# Shaping a minibinder against a BrnT family toxin

The binder covers a patch of a bacterial BrnT family toxin where strands and loops meet neighbouring helices. This surface mixes an aromatic ring, a proline and glycines with charged side chains. The binder, 88 residues long, faces it with its third and fourth helices.

Target sequence: MLFEWDELKNLRNVQKHGISFEDAARIFEQPALTYFDRGGPYGEDRYIAIGFVGGTLATVVFVQRGEQLTRIISARKATRQEERQYERGY

Starting binder sequence: DDEAEMEALVAKLDAGELSEAEAKELIKLLTKFVVRVFKKYKNNPAKRQKALMFFYKVLLKLRRRFGKKMARRGIEELDKALKKLEAQ

The two are predicted to dock like this:
């Protein structure tokens, strides 16, 4: 699986959330709760992955581009509600 | 019996009675459990996935109580054990 992202957004994500997209991509190497994001009308389908990035439970937003290319859009700490979803297996 | 000890420590964690030393021991026991499942069920990905999910669910409880350094310890210990298993 290959990953891509906007490097300026990556830098902003580190500044705002303390998570690089390089590190966020590793969420796919471990069990993660993944589902279709249904938040409003978007130009492209977005997905959510919830799982550990280092010692932090994180929420990663991504788009699947083609066969084996994943575009990372954002990464942040999981909310308390997202932690409960992860515990239940959703 | 490692599984009995593991379950007892999980119960202590759920009761809010687990010490930091016991948390480190629990990580070791959880890691051993995952390795045993991976060895026993090489031809059953679903059982291996369930063991991993159990590990990470307990790890989230450890993260909440002891902070991110304890959770990172668990992730690193599991990674090391699984890489060693793959090299065999």
């Amino acid at each position: 699986m290959l990953f891509e992202w906007d490097e300026l957004k990556n830098l902003r994500n580190v500044q705002k959330h303390g998570i690089s997209f390089e590190d966020a991509a590793r969420i796919f190497e471990q069990p993660a709760l993944t589902y279709f994001d249904r938040g409003g009308p978007y130009g492209e389908d977005r997905y959510i992955a919830i799982g550990f990035v280092g010692g932090t439970l994180a929420t990663v937003v991504f788009v699947q581009r083609g066969e084996q290319l994943t575009r990372i859009i954002s990464a942040r700490k999981a909310t308390r509600q997202e932690e409960r979803q992860y515990e239940r297996g959703y | 019996d490692d599984e009995a000890e593991m379950e007892a420590l999980v119960a202590k964690l759920d009761a809010g009675e687990l010490s930091e030393a016991e948390a480190k021991e629990l990580i070791k026991l959880l890691t051993k459990f995952v390795v045993r499942v991976f060895k026993k069920y090489k031809n059953n990905p679903a059982k291996r996935q369930k063991a991993l999910m159990f590990f990470y669910k307990v790890l989230l409880k450890l993260r909440r109580r002891f902070g991110k350094k304890m959770a990172r310890r668990g992730i690193e210990e599991l990674d090391k054990a699984l890489k060693k298993l793959e090299a065999q």

Every structure and outcome here is a computed prediction, with no affinity measurement behind it. Each round is compared with the best design so far, and changes are always to the binder.

## Round 1: K28D

Lys28, in binder helix 2, has no lasting contact with the target. Which direction does predicted binding move with K28D?

Result: Nowhere; it stays about flat, and the change is not kept. Asp28 also stays clear of the target, which probably explains why reversing the charge matters so little.

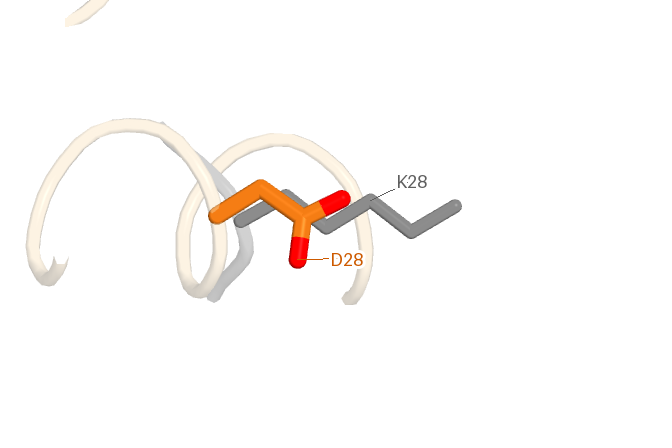
K28D has no target residue near enough to draw; close-ups show old side chains in gray, new ones in orange and target residues in blue. Each close-up shows one of several predicted models, with close polar atoms joined by dashes; only those that persist from model to model count as bonds in the text.

## Round 2: A71S

Ala71, in binder helix 4, rests against the target's loop residue Gly55. Does A71S cost any predicted binding?

Result: Yes, a great deal, and the binder no longer has a reliable placement. Glycine lets a helix approach closely, and such a snug spot may leave a hydroxyl without water or a partner. Ala71 stays.

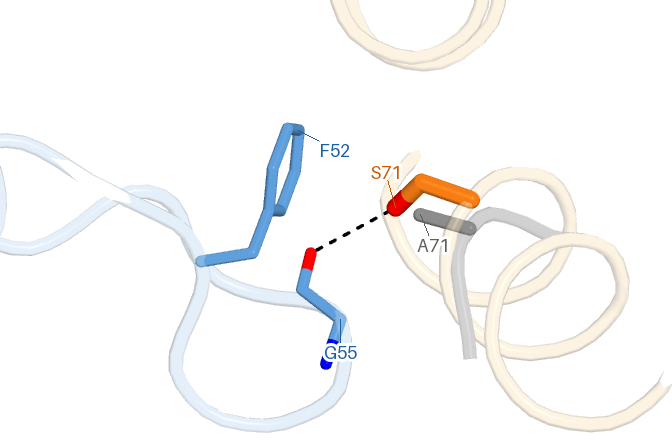
A71S beside target Phe52 and Gly55.

## Round 3: L60K and R63Y

In binder helix 3, Leu60 touches target Phe52, Glu83 and Glu87. Arg63 lies against Phe52 and hydrogen-bonds to the Gly55 backbone. Are L60K and R63Y together likely to improve, impair or maintain binding?

Result: They are predicted to impair it severely, leaving no trustworthy pose, and are dropped. Placing lysine's charge against the Phe52 ring could be costly, but this round cannot separate the two changes.

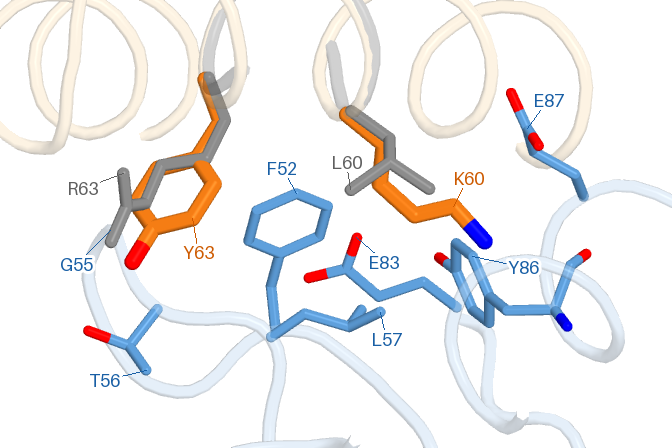
L60K and R63Y, overlaid on the earlier design's pose, near target Phe52, Gly55, Leu57, Glu83 and Glu87.

## Round 4: K68R

Lys68, in binder helix 4, leans on target Gly55. Would K68R be a gain or a loss for predicted binding?

Result: Neither one, so Lys68 stays. Arginine makes the same contact, and one long, positive side chain apparently serves as well as the other.

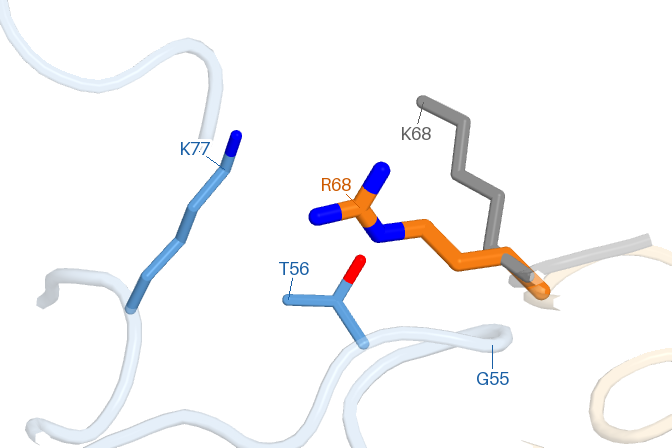
K68R near target Gly55, Thr56 and Lys77.

## Round 5: K57H

Lys57, in binder helix 3, only grazes target Glu87. Is K57H bad news for predicted binding?

Result: No, it is neutral news, and the change is not kept. His57 brushes Tyr86 and Glu87, while binder Arg64 settles against Glu83. The position seems too peripheral to matter much.

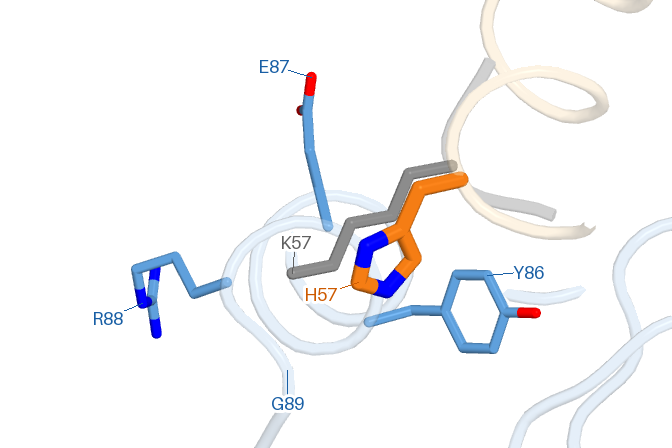
K57H near target Tyr86, Glu87, Arg88 and Gly89.

## Round 6: I75V

Ile75, in binder helix 4, contacts target Phe52 and Gly54. Which way does predicted binding move with I75V?

Result: Upward, and this becomes the best design so far. Val75 touches Phe52 but not Gly54 in this model. No added contact explains the gain; a shorter nonpolar side chain may let the helix sit more comfortably.

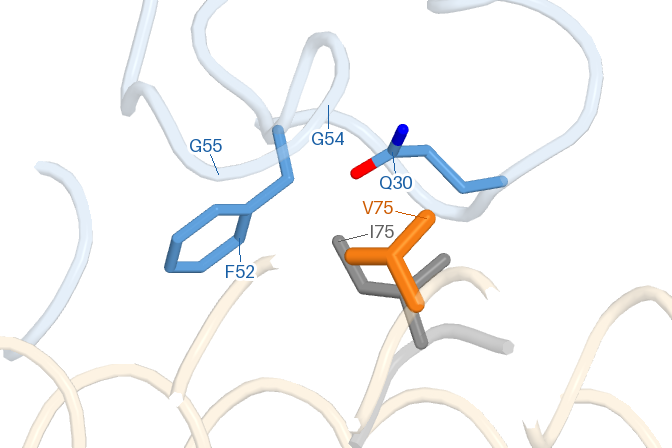
I75V among target Gln30, Phe52, Gly54 and Gly55.

## Round 7: R63Y and K68R

Binder Arg63 now lies against target Phe52. Binder Lys68 touches Gly55 and sits near the like charge of target Lys77. Do R63Y and K68R cost anything in predicted binding?

Result: No, the design gains, and both are carried forward. Tyr63 spans Phe52 and Leu57, Arg68 keeps the Gly55 contact without the close approach to Lys77, and binder Ala71 reaches Phe52.

K68R alone was neutral on an earlier design, so the tyrosine's broader nonpolar contact is the likelier cause, though the two may cooperate. This also points to Lys60 as the trouble in round 3.

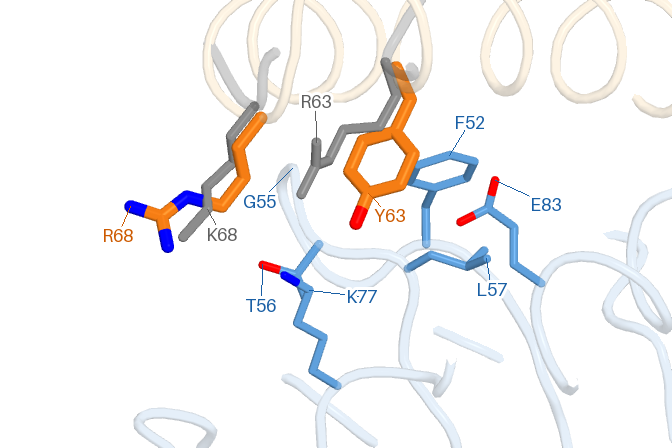
R63Y and K68R near target Phe52, Gly55, Leu57 and Lys77.

## Round 8: Y56S and V75H

Tyr56, in binder helix 3, covers target Gln30, Pro31 and Phe52. Binder Val75 rests on Gly54 in the current model. Should Y56S with V75H improve, impair or maintain binding?

Result: The prediction is a heavy impairment with no dependable pose, and neither is kept. Serine removes a broad ring, while histidine brings polar bulk against the target loop. Either could be responsible.

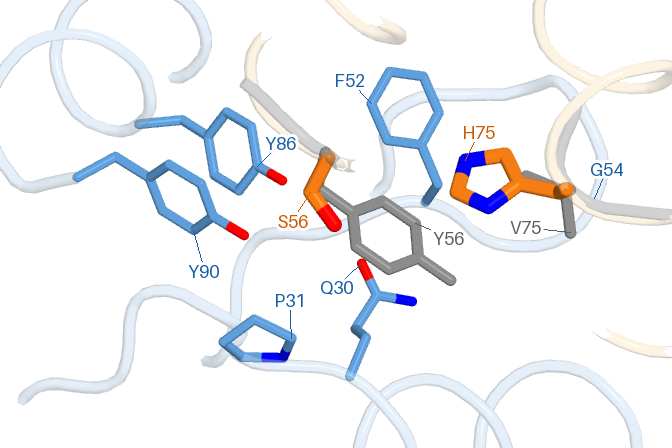
Y56S and V75H, overlaid on the earlier design's pose, near target Gln30, Pro31, Phe52 and Gly54.

## Round 9: L52K and Y63A

In binder helix 3, Leu52 touches target Pro31, and Tyr63 spans Phe52 and Leu57. Would L52K with Y63A be a predicted gain or loss?

Result: A large loss, so both are dropped. Lys52 still reaches Pro31, but Ala63 hardly meets Phe52. Binder Ala71 loses Phe52, Arg64 fits less closely against Glu83, and Arg68 nears the positive Lys77. Losing the ring plausibly loosens the area, though Lys52 may contribute.

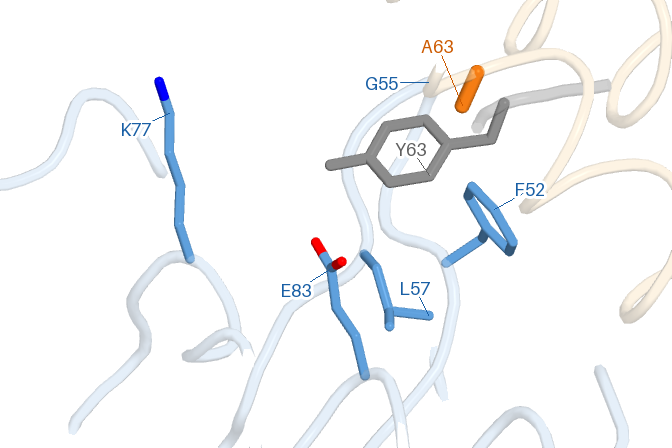
Y63A near target Phe52, Gly55, Leu57 and Glu83.

## Round 10: Y63F and K83F

Binder Tyr63 lies across target Phe52 and Leu57, while Lys83, in binder helix 4, sits near the positive target Arg26. Are Y63F and K83F bad news for predicted binding?

Result: Yes, it suffers badly, and neither is kept. Phe63 holds Phe52 but loses Leu57, and Phe83 finds no stable contact. Removing a repulsion does not rescue the pair. The missing hydroxyl or an exposed nonpolar ring could each be the cause.

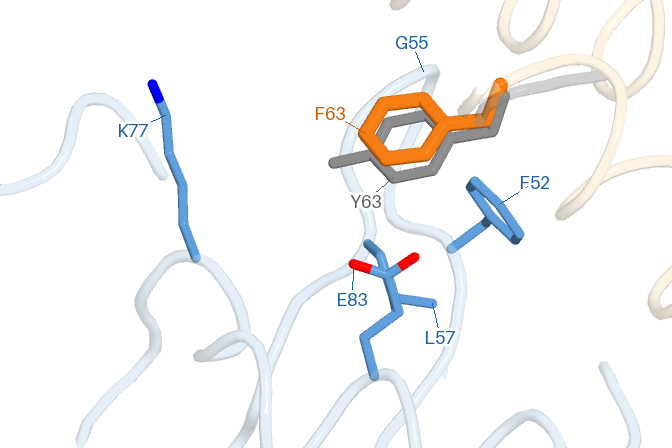
Y63F near target Phe52, Leu57 and Glu83.

## Round 11: M53F and R64H

In binder helix 3, Met53 touches target Pro31, and Arg64 forms salt bridges with the helical Glu83 and Glu87. Which direction does predicted binding take with M53F and R64H?

Result: Sharply downward, and both are discarded. Phe53 trades Pro31 for Tyr90, His64 only skims the glutamates, and binder Leu60 loses Glu83. A short, mostly uncharged histidine probably cannot replace the salt bridges, but its effect is not isolated.

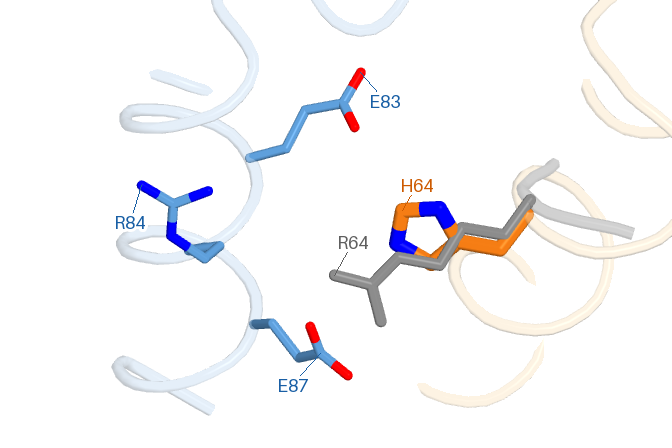
R64H near target Glu83, Arg84 and Glu87.

## Round 12: Y56G

Binder Tyr56 rests across target Gln30, Pro31 and Phe52. Does Y56G cost any predicted binding?

Result: Yes, binding is lost, and Tyr56 stays. Gly56 has only faint contact with Pro31, Phe52 and Tyr86. Binder Gln49 and Met53 pick up Ala32, and Val75 picks up Gln30, but Tyr63 loses Leu57 and Arg64 fits less closely against Glu83. The rearrangement apparently cannot make up for the ring.

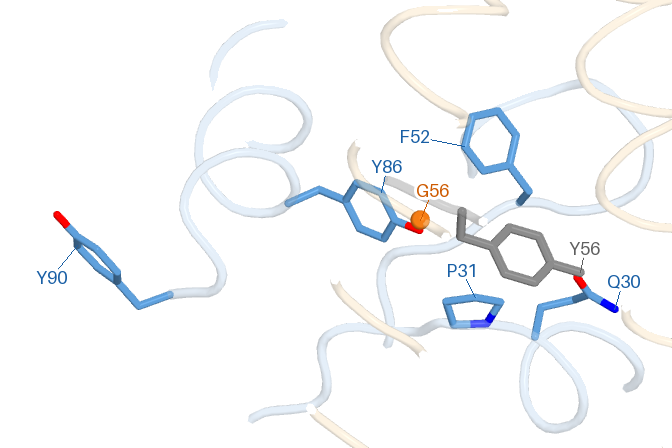
Y56G near target Gln30, Pro31, Phe52 and Tyr86.

## Round 13: Y63V

Binder Tyr63 contacts target Phe52 and Leu57. Is Y63V likely to improve, impair or maintain binding?

Result: It is predicted to impair binding greatly and is not kept. Val63 reaches only Phe52. Binder Arg68 gains Thr56, but Leu60 loses Tyr86, Ala71 loses Phe52, and Arg64 loosens against Glu83. This single change suggests that the position needs reach as well as nonpolar character.

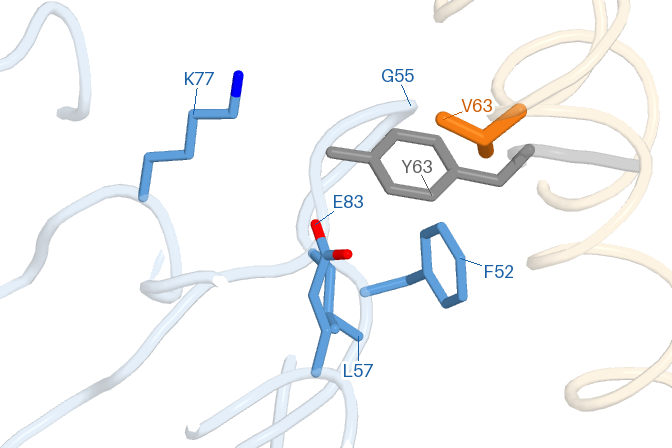
Y63V near target Phe52, Gly55 and Leu57.

## Round 14: Q49K

Gln49, in binder helix 3, just brushes target Pro31. Would Q49K be a gain or a loss in the prediction?

Result: Neither, so Gln49 stays. Lys49 lies more fully against Pro31, but extra contact at this edge seems to add little.

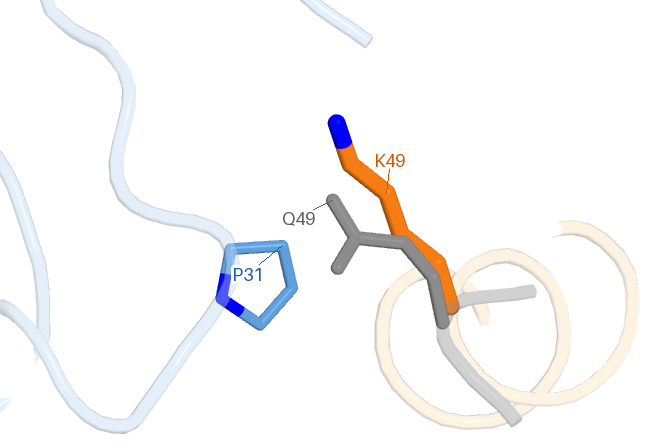
Q49K beside target Pro31.

## Round 15: Y56S

Binder Tyr56 sits over target Gln30, Pro31 and Phe52. Is Y56S on its own bad news for predicted binding?

Result: Yes, very bad: no convincing pose remains, and the change is dropped. Serine alone could therefore account for round 8. Both small replacements suggest that this surface needs a broad side chain, though the contacts do not explain why glycine fares less badly.

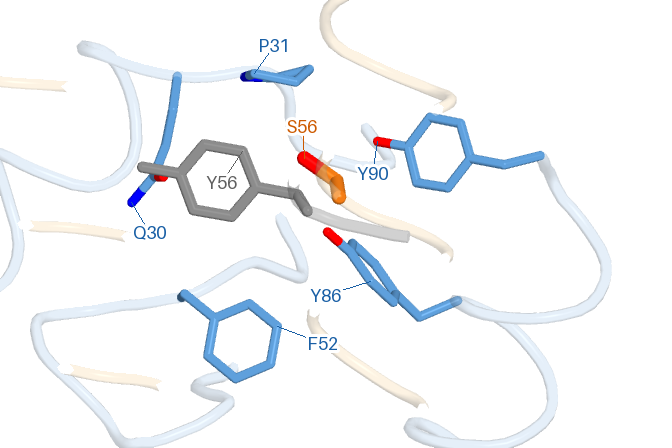
Y56S near target Gln30, Pro31 and Phe52.

## Round 16: A71V

Binder Ala71 nestles against target Phe52 and Gly55. Where does predicted binding go with A71V?

Result: Far downward, so Ala71 stays. Val71 touches the same residues, so the contacts alone offer no explanation. Since serine also fared poorly, the space probably suits little beyond a methyl group, and both replacements favor helices less than alanine does.

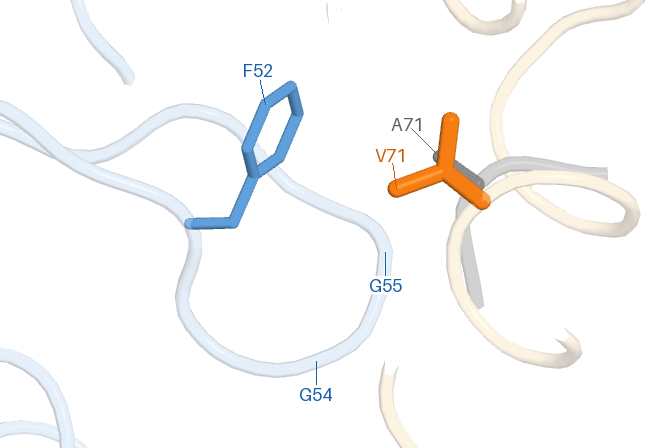
A71V against target Phe52, Gly54 and Gly55.

## Round 17: Y63R and R68S

Binder Tyr63 covers target Phe52 and Leu57, and binder Arg68 leans on Gly55. Do Y63R and R68S cost any predicted binding?

Result: Yes, it falls, and neither is kept. Arg63 touches Phe52 and regains its hydrogen bond to the Gly55 backbone, but misses Leu57. Ser68 still meets Gly55, while binder Ala71 loses Phe52. This fits a preference for tyrosine at 63, although the serine may share responsibility.

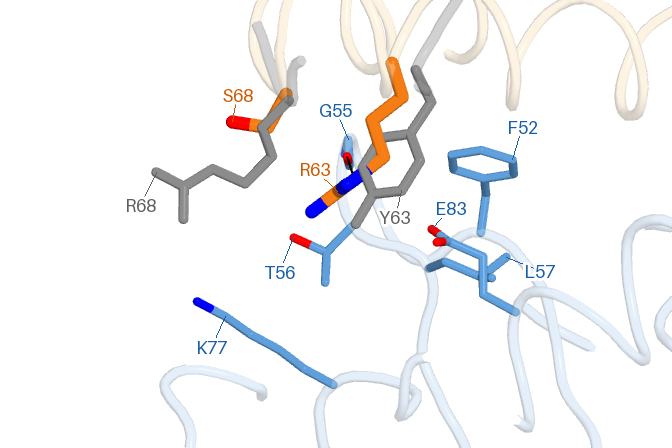
Y63R and R68S near target Phe52, Gly55, Thr56 and Leu57.

## Round 18: L59A

Leu59, in binder helix 3, presses against target Phe52. Should L59A improve, impair or maintain binding?

Result: It is expected to impair binding strongly, and Leu59 stays. Ala59 still touches Phe52, but binder Tyr63 loses Leu57 and Ala71 loses Phe52. Leucine's bulk likely supports its neighbours around the ring.

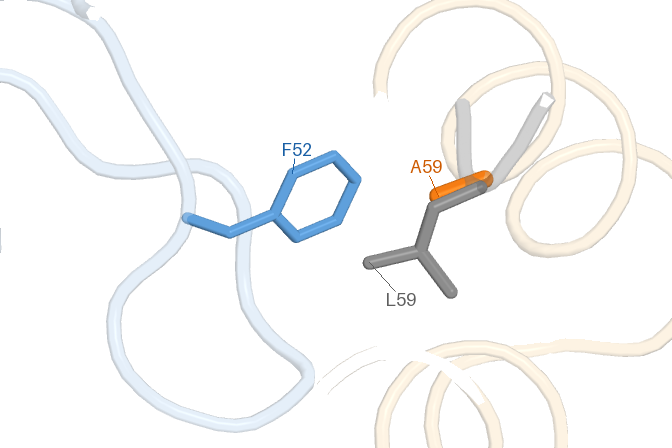
L59A beside target Phe52.

## Round 19: L60F

Binder Leu60 now touches target Phe52, Glu83, Tyr86 and Glu87. Would L60F be a gain or a loss for predicted binding?

Result: A gain, and it becomes the best design so far. Phe60 keeps those contacts and adds Leu57. Binder Tyr63 now hydrogen-bonds to Glu83, while Arg64 gives up Glu83, salt bridge included. The larger ring probably fills the space between the target's strands and helix well enough to repay that loss.

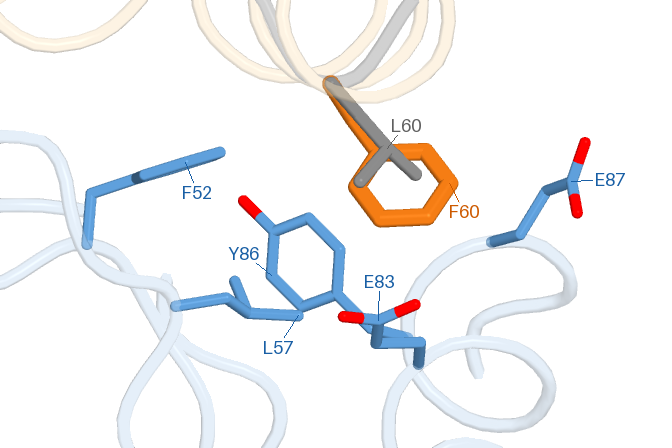
L60F among target Phe52, Leu57, Glu83, Tyr86 and Glu87.

## The resulting design

The best design overall carries L60F, R63Y, K68R and I75V. It is predicted to bind far better than the start, with a confidently modelled interface.

Final binder sequence: DDEAEMEALVAKLDAGELSEAEAKELIKLLTKFVVRVFKKYKNNPAKRQKALMFFYKVLFKLYRRFGRKMARRGVEELDKALKKLEAQ

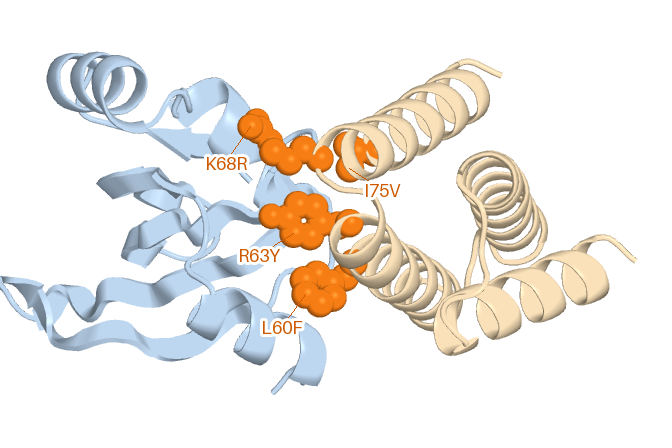
The whole final complex, with the target in pale blue, the binder in pale orange and side chains that differ from the start as orange spheres.

## What does this target want from a binder?

The predictions favor a close, largely nonpolar enclosure of target Phe52 by binder helices 3 and 4. Tyr56 extends that cover to Gln30 and Pro31, Leu59 supplies bulk, and the rings of Phe60 and Tyr63 reach Leu57, with the tyrosine also hydrogen-bonding to Glu83. Against the target's Gly54 and Gly55 loop, smaller nonpolar side chains are preferred: alanine at binder position 71 and valine at 75.

Around this core, binder Leu52 and Met53 cover Pro31, Arg64 pairs with Glu87, Arg68 hydrogen-bonds to Thr56, and Asp79 pairs with Arg26, though their individual worth is less certain. Binder positions 28, 49 and 57 each tolerate the one change tried.

The models argue against shrinking binder positions 56, 59 or 63 and against adding bulk or polarity at 71. More tentatively, they disfavor a charge at 60 and the loss of arginine at 64.